# Fitting a minibinder to a putative pre-16S rRNA nuclease

On the surface of this putative pre-16S rRNA nuclease, from the Terrabacteria group, a loop carrying acidic and hydrophobic side chains runs into a short strand, with helices alongside. This is the patch covered by our 74-residue helical minibinder. Every structure and binding outcome described here is computed rather than measured.

Target sequence: MRVLAVDVGSVRTGLAISDELGILASPLPALHRTESIRKDARAIAETADRLKAERIVVGLPVGLDGTEGPAATMAREMAERISRYTRIPVVLHDERWTTVEAAERLREAGLDSRRARRVVDSQAAAVLLESYLETARQITPEDAGAP

Starting binder: NDEREFRRFVRRMRRIYRKYFLRGDADELIKKLEQLVKKYKKIAEEEGGEVYERIYKIADKLVEKAKKYRKARQ

This is the structural model for those sequences.
Amino acid sequence: MRVLAVDVGSVRTGLAISDELGILASPLPALHRTESIRKDARAIAETADRLKAERIVVGLPVGLDGTEGPAATMAREMAERISRYTRIPVVLHDERWTTVEAAERLREAGLDSRRARRVVDSQAAAVLLESYLETARQITPEDAGAP
Amino acid sequence: NDEREFRRFVRRMRRIYRKYFLRGDADELIKKLEQLVKKYKKIAEEEGGEVYERIYKIADKLVEKAKKYRKARQ
């Protein structure tokens, strides 16, 4: 299953796409936020359609104690608005640790701080996508065999 | 333990992909993926097991994608 992951930020929206097997997560160029969440949601839906994604996963930034704040409200609104522009299913996925993990990956790869800043948003989306794919694989009946 | 073997393969593939994709080292990515295809194809042929056939077929498809990625960057 090809999945598009969406990491909603205040300035940029991070994106990542999986292969059709749901194994690898590839970072995509981030989208700049506009003054219109509607325009932002349409751009994400159009990206998902163009890449032939079969599911869109929007990161839900909850606090470490499980509480939701303004960022979670924005993510939920973005997910709702994306669903108005595509028939592709849109789901939310917990992303408490994605930014920390993304930063670690960039350090391990040896990128300098300038290069790291250019890709960190989409690397966070790739971490989100890998987390989702791992969870979905444990639940997907099709991987257990067909009747 | 076929599910355990498959999850181990997925985690190994992701580590290889992240390391060499971020570095822009498509040649090493392809080399490492091809080594996995050879390894698991040999295991499937010698010992059998549906999981090992599944693994090397997936790895082979990922090799083809990595080669397309390298070509697009040249």

The binder engages through its first and third helices. On the first, Arg14 pairs with target Glu134, Tyr17 meets the strand, and Leu22 rests against the target's helices. On the third, Ile58 and Leu62 cover target Leu21 and Leu24. Each step makes substitutions in the current lead, the best-scoring binder so far.

## Step 1: Met13→Trp + Arg54→Tyr

With Met13→Trp + Arg54→Tyr, predicted binding is greatly reduced. Met13, on the first helix, only grazes target Leu24, and Arg54, on the third, has no steady partner. The variant cannot be placed reliably on the target. Aromatic bulk may disrupt the fit, but neither substitution can be singled out.

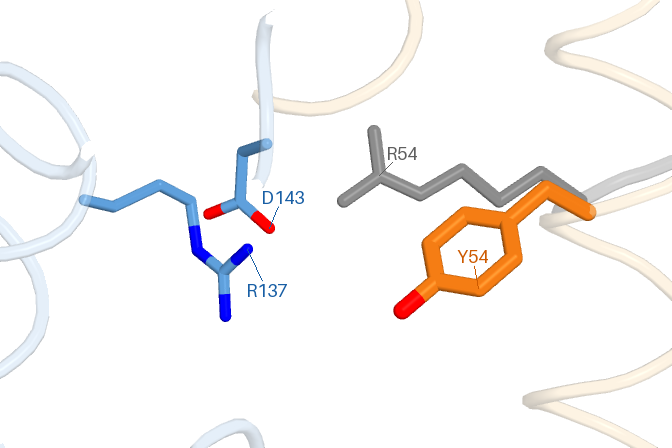
Arg54→Tyr is overlaid on the lead's pose, with the old side chain gray, the new one orange, and target Arg137 and Asp143 blue. Throughout, dashed lines are the polar contacts of just the one model drawn; the text follows the consensus of the predictions, so the two can differ.

## Step 2: Phe6→Gln

Phe6→Gln, early in the first helix, scores below the current lead. The ring lightly touches target Ile23, and with glutamine the binder's position becomes uncertain. A polar amide is probably a poor replacement beside this hydrophobic surface.

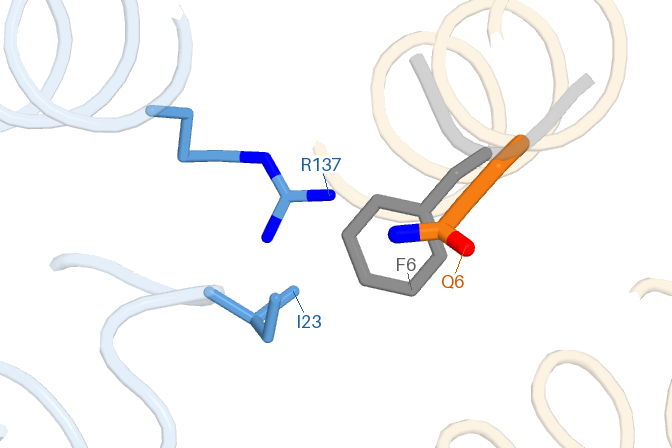
Phe6→Gln is shown with target Ile23 and Arg137.

## Step 3: Phe6→Leu + Val10→Phe + Met13→Tyr + Tyr17→Phe

The combination Phe6→Leu + Val10→Phe + Met13→Tyr + Tyr17→Phe comes out far behind in the prediction. These first-helix positions face target Ile23 and Leu24, and Tyr17 hydrogen-bonds to target Ser26. No dependable complex emerges, perhaps because the packing surface is reshaped just as the hydroxyl at position 17 disappears.

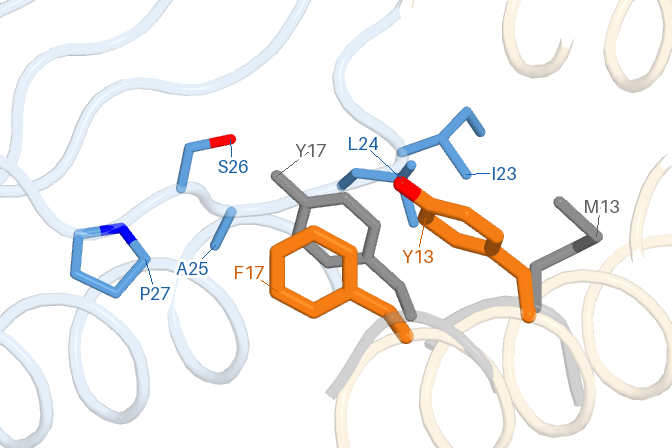
Tyr17→Phe and Met13→Tyr are overlaid on the lead's pose beside target Ile23 through Pro27.

## Step 4: Arg14→Glu + Arg23→Glu

Arg14→Glu + Arg23→Glu reverses charges on the first helix, and the modelled interaction gets weaker. Arg14 normally bonds to the backbone of target Ile23 and forms a salt bridge with Glu134, while Arg23 brushes target Glu108 and Ala109. The variant has no clear placement. Repulsion between the new glutamates and the target's own is a plausible cause.

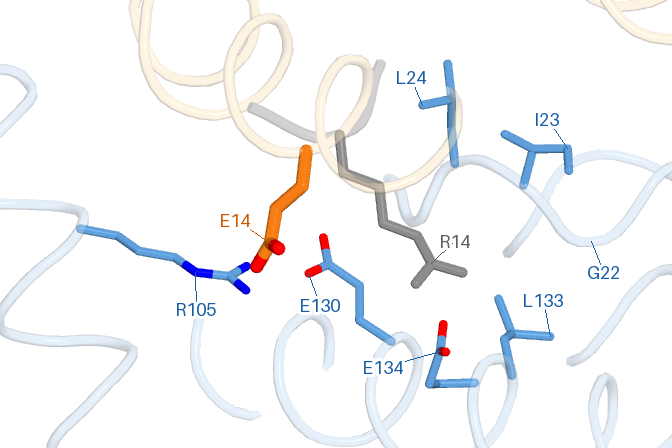
Arg14→Glu is overlaid on the lead's pose near target Ile23, Glu130 and Glu134.

## Step 5: Tyr17→Phe + Arg23→Tyr

Tyr17→Phe + Arg23→Tyr is predicted to be harmful. Phenylalanine lacks the hydroxyl to bond with target Ser26, and tyrosine removes a positive charge near target Glu108. Either could matter, and the new arrangement is too uncertain to say which.

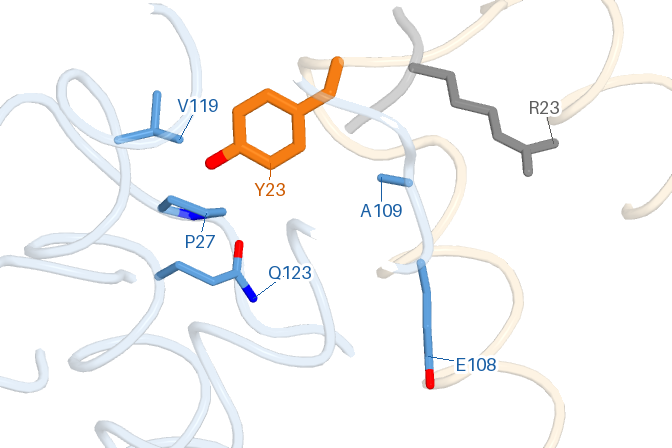
Arg23→Tyr is overlaid on the lead's pose near target Glu108, Ala109 and Gln123.

## Step 6: Ala72→Leu

Ala72→Leu, near the end of the third helix, leaves predicted binding essentially unchanged. The binder shifts, but neither side chain makes steady contact with the target. The starting design remains the current lead.

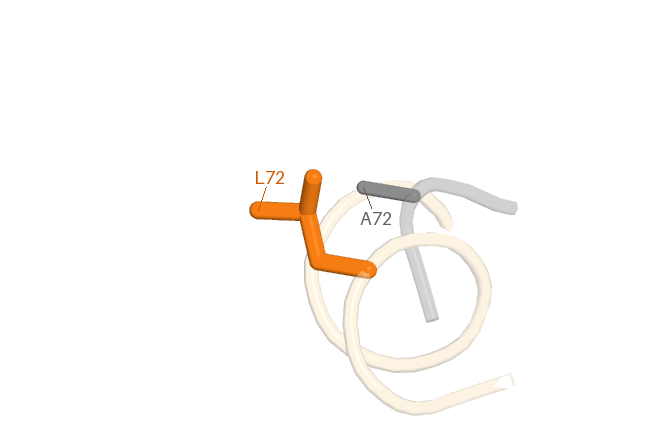
Ala72→Leu is shown with no target residue close enough to draw.

## Step 7: Glu3→Gln + Leu22→Trp + Lys61→Arg + Ala72→Leu

With Glu3→Gln + Leu22→Trp + Lys61→Arg + Ala72→Leu, predicted binding is improved. Whereas Leu22 lies against target Arg105, Leu106, Ala109 and Gln123, Trp22 spans target Pro27, Ala109, Ala126, Val127 and Glu130. It also hydrogen-bonds to the backbone of target Ala25 and, through its own backbone, to Gln123. A broad ring with an NH donor seems well suited to this junction of strand and helices.

Arg61 forms a salt bridge with target Glu20, where lysine only skims Leu21. The binder's pose shifts, with Leu72 now reaching target Leu28 and Phe6 reaching target Pro141, while Gln3 stays peripheral. No single substitution can take the credit, and all four enter the current lead.

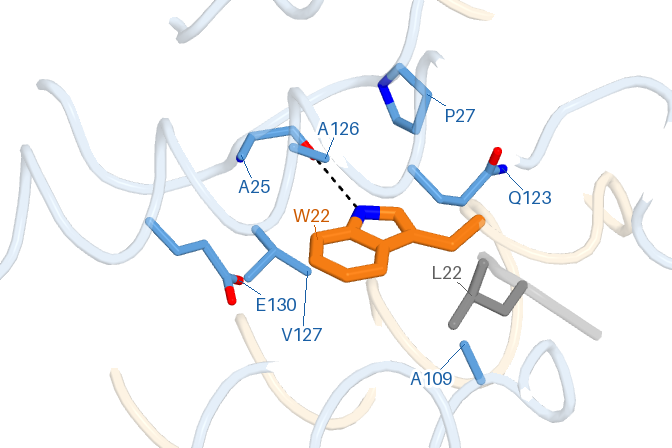
Leu22→Trp is shown among target Ala25, Pro27, Ala109, Gln123, Ala126, Val127 and Glu130.

## Step 8: Arg54→Lys

Arg54→Lys is predicted to be harmless, but offers no gain and is not kept. In the shifted pose, Arg54 leans on target Pro141 and pairs with Glu142. Lysine retains the proline contact and loses the salt bridge, suggesting that this bridge contributes little.

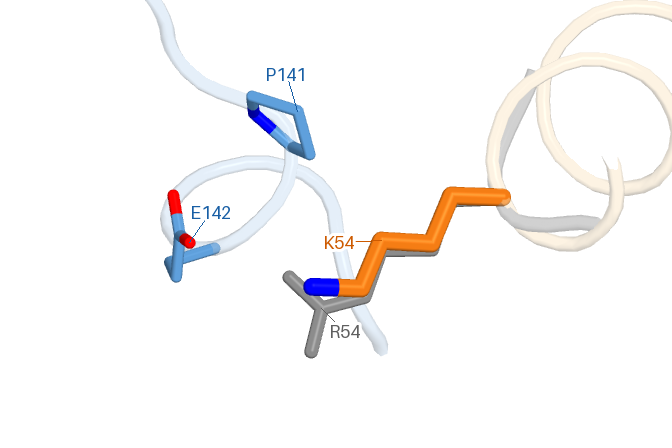
Arg54→Lys is shown beside target Pro141 and Glu142.

## Step 9: Arg14→Tyr

Arg14→Tyr scores far below the current lead. Arginine hydrogen-bonds to the backbone of target Gly22 and Ile23 while pairing with Glu134. A rigid, neutral tyrosine probably cannot do both jobs, and the variant finds no convincing position on the target.

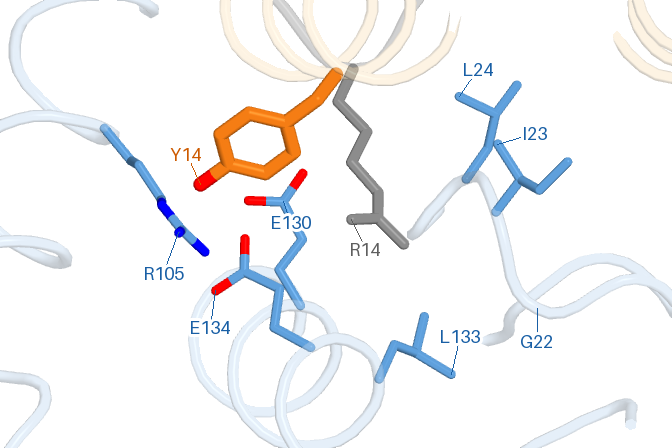
Arg14→Tyr is overlaid on the lead's pose near target Gly22, Ile23 and Glu134.

## Step 10: Phe6→Val + Trp22→His

After Phe6→Val + Trp22→His, the modelled interaction gets much weaker. In the current lead, Phe6 covers target Ile139, Thr140 and Pro141, and Trp22 fills the strand-helix junction. Both replacements are smaller, so lost packing is a reasonable guess, although the new contacts cannot be read reliably.

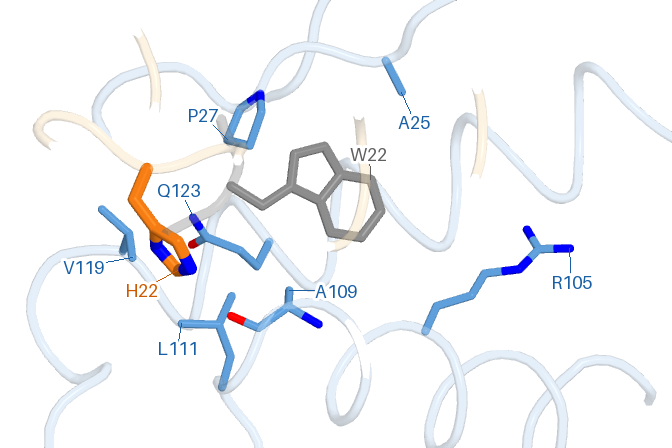
Trp22→His is overlaid on the lead's pose near target Ala25, Pro27 and Gln123.

## Step 11: Ala66→Ser

Ala66→Ser, on the third helix, comes out ahead in the prediction and joins the current lead. Alanine has no steady contact, whereas serine just reaches target Leu24. Binder Arg61 also settles against target Leu21. These small differences do not clearly explain the gain.

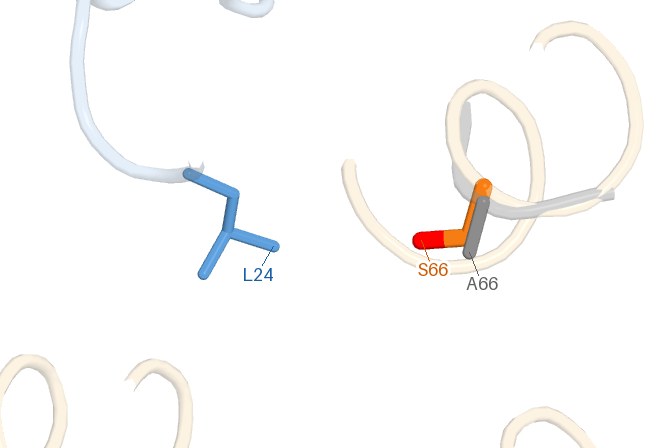
Ala66→Ser is shown next to target Leu24.

## Step 12: Trp22→Asn

Trp22→Asn sharply reduces predicted binding. Asparagine can donate hydrogen bonds, but it lacks the reach and surface that tryptophan spreads across target Pro27, Ala126 and Val127, and the binder's placement becomes unreliable. Made alone, this substitution supports the idea that the large ring is an anchor.

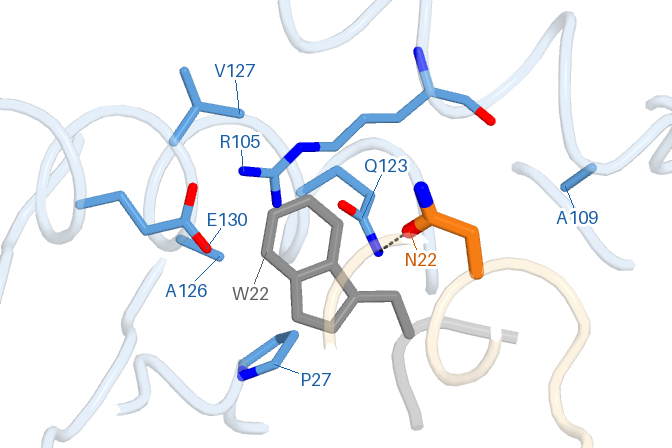
Trp22→Asn is shown with target Pro27, Gln123, Ala126, Val127 and Glu130.

## Step 13: Arg14→Asp

Arg14→Asp is predicted to be very harmful. Aspartate's side chain cannot donate arginine's hydrogen bond to the backbone of target Ile23, and it probably repels Glu134. No trustworthy pose results. Since neutral tyrosine also fares badly, the site seems to need arginine's reach, donors and positive charge, beyond merely the absence of an acid.

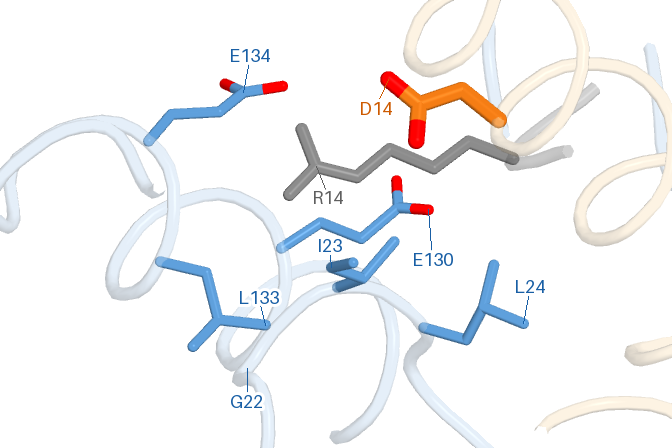
Arg14→Asp is overlaid on the lead's pose near target Ile23, Glu130 and Glu134.

## Step 14: Arg23→Ala

Arg23→Ala scores above the current lead and is carried forward. Arginine rests on target Ala109, while alanine makes only glancing contact with target Ala109, Leu111 and Arg115. Removing bulk and positive charge near that target arginine may help. The earlier glutamate and tyrosine at this position came with other substitutions, so they do not test the idea.

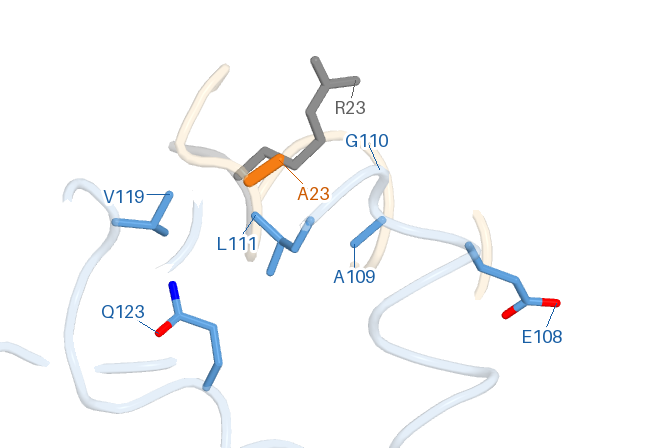
Arg23→Ala is shown near target Glu108, Ala109, Gly110 and Leu111.

## Step 15: Arg61→Ile + Tyr69→Asn

Arg61→Ile + Tyr69→Asn, both on the third helix, falls far behind in the prediction. Arg61 pairs with target Glu20, lies against Leu21 and bonds to the backbone of Ala144, and isoleucine keeps none of this. Tyr69 covers target Ile17 and Ser26 and bonds to the backbone of Ser18, whereas asparagine scarcely reaches Ser26.

Elsewhere, binder Arg18 gains packing against target Glu130, but binder Val10 and Leu72 lose theirs against target Ile23 and Leu28. Both replacements appear too short for their old partners, though their effects cannot be separated.

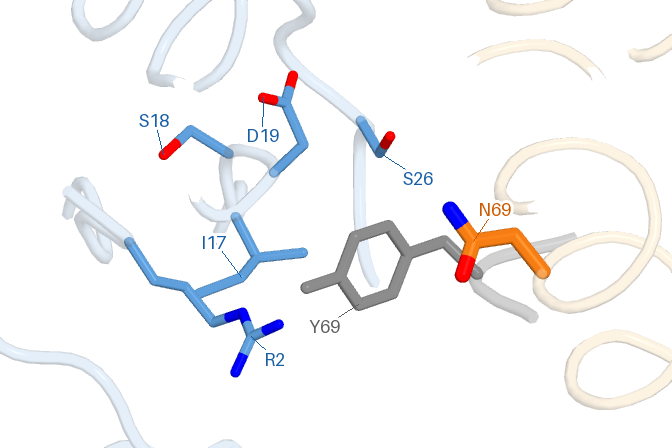
Tyr69→Asn is shown with target Arg2, Ile17, Ser18, Asp19 and Ser26.

## Step 16: Met13→Val + Tyr17→His

With Met13→Val + Tyr17→His, the modelled interaction gets stronger, and both are kept. Valine maintains methionine's contact with target Leu24. Histidine preserves tyrosine's packing along target Leu24 to Ser26 and its hydrogen bond to Ser26, and adds a bond to the backbone of Ala25.

Binder Arg14 gains a hydrogen bond to the backbone of target Gly22 and binder Arg18 packs against target Glu130, while binder Val10 loses its packing with target Ile23. A compact polar ring may suit the strand better, but valine could share the credit.

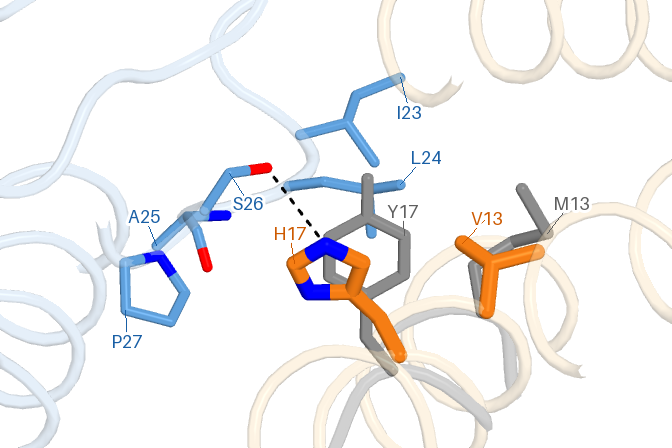
Tyr17→His and Met13→Val are shown along target Ile23 through Pro27.

## The resulting design

The best design combines Glu3→Gln + Met13→Val + Tyr17→His + Leu22→Trp + Arg23→Ala + Lys61→Arg + Ala66→Ser + Ala72→Leu, and its predicted binding is far better than the starting binder's.

Final sequence: NDQREFRRFVRRVRRIHRKYFWAGDADELIKKLEQLVKKYKKIAEEEGGEVYERIYKIADRLVEKSKKYRKLRQ

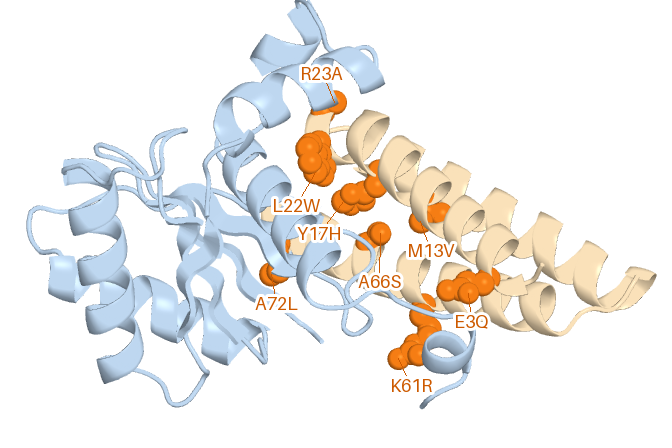
The whole final complex shows the target in pale blue, the binder in pale orange, and side chains that differ from the start as orange spheres.

## What this target wants

The predictions favor side chains that both pack against the target and hydrogen-bond to its backbone. On the binder's first helix, the clearest cases are arginine at 14, reaching the target loop at Gly22 and Ile23, and tryptophan at 22, between strand and helices. They also favor phenylalanine at 6, a small residue at 23, and a hydrogen-bonding ring at 17 paired with a modest hydrophobic residue at 13.

On the third helix, the favored design uses Arg61 to pair with target Glu20 and Tyr69 to cover the strands, with Ile58 and Leu62 against the hydrophobic loop. Serine scores above alanine at 66, and position 54 accepts arginine or lysine.

The predictions argue against acids or tyrosine at 14, smaller polar residues at 22, and glutamine at 6. Large aromatics at 13, phenylalanine at 17 and shorter side chains at 61 and 69 also look risky, although that evidence comes only from combined substitutions.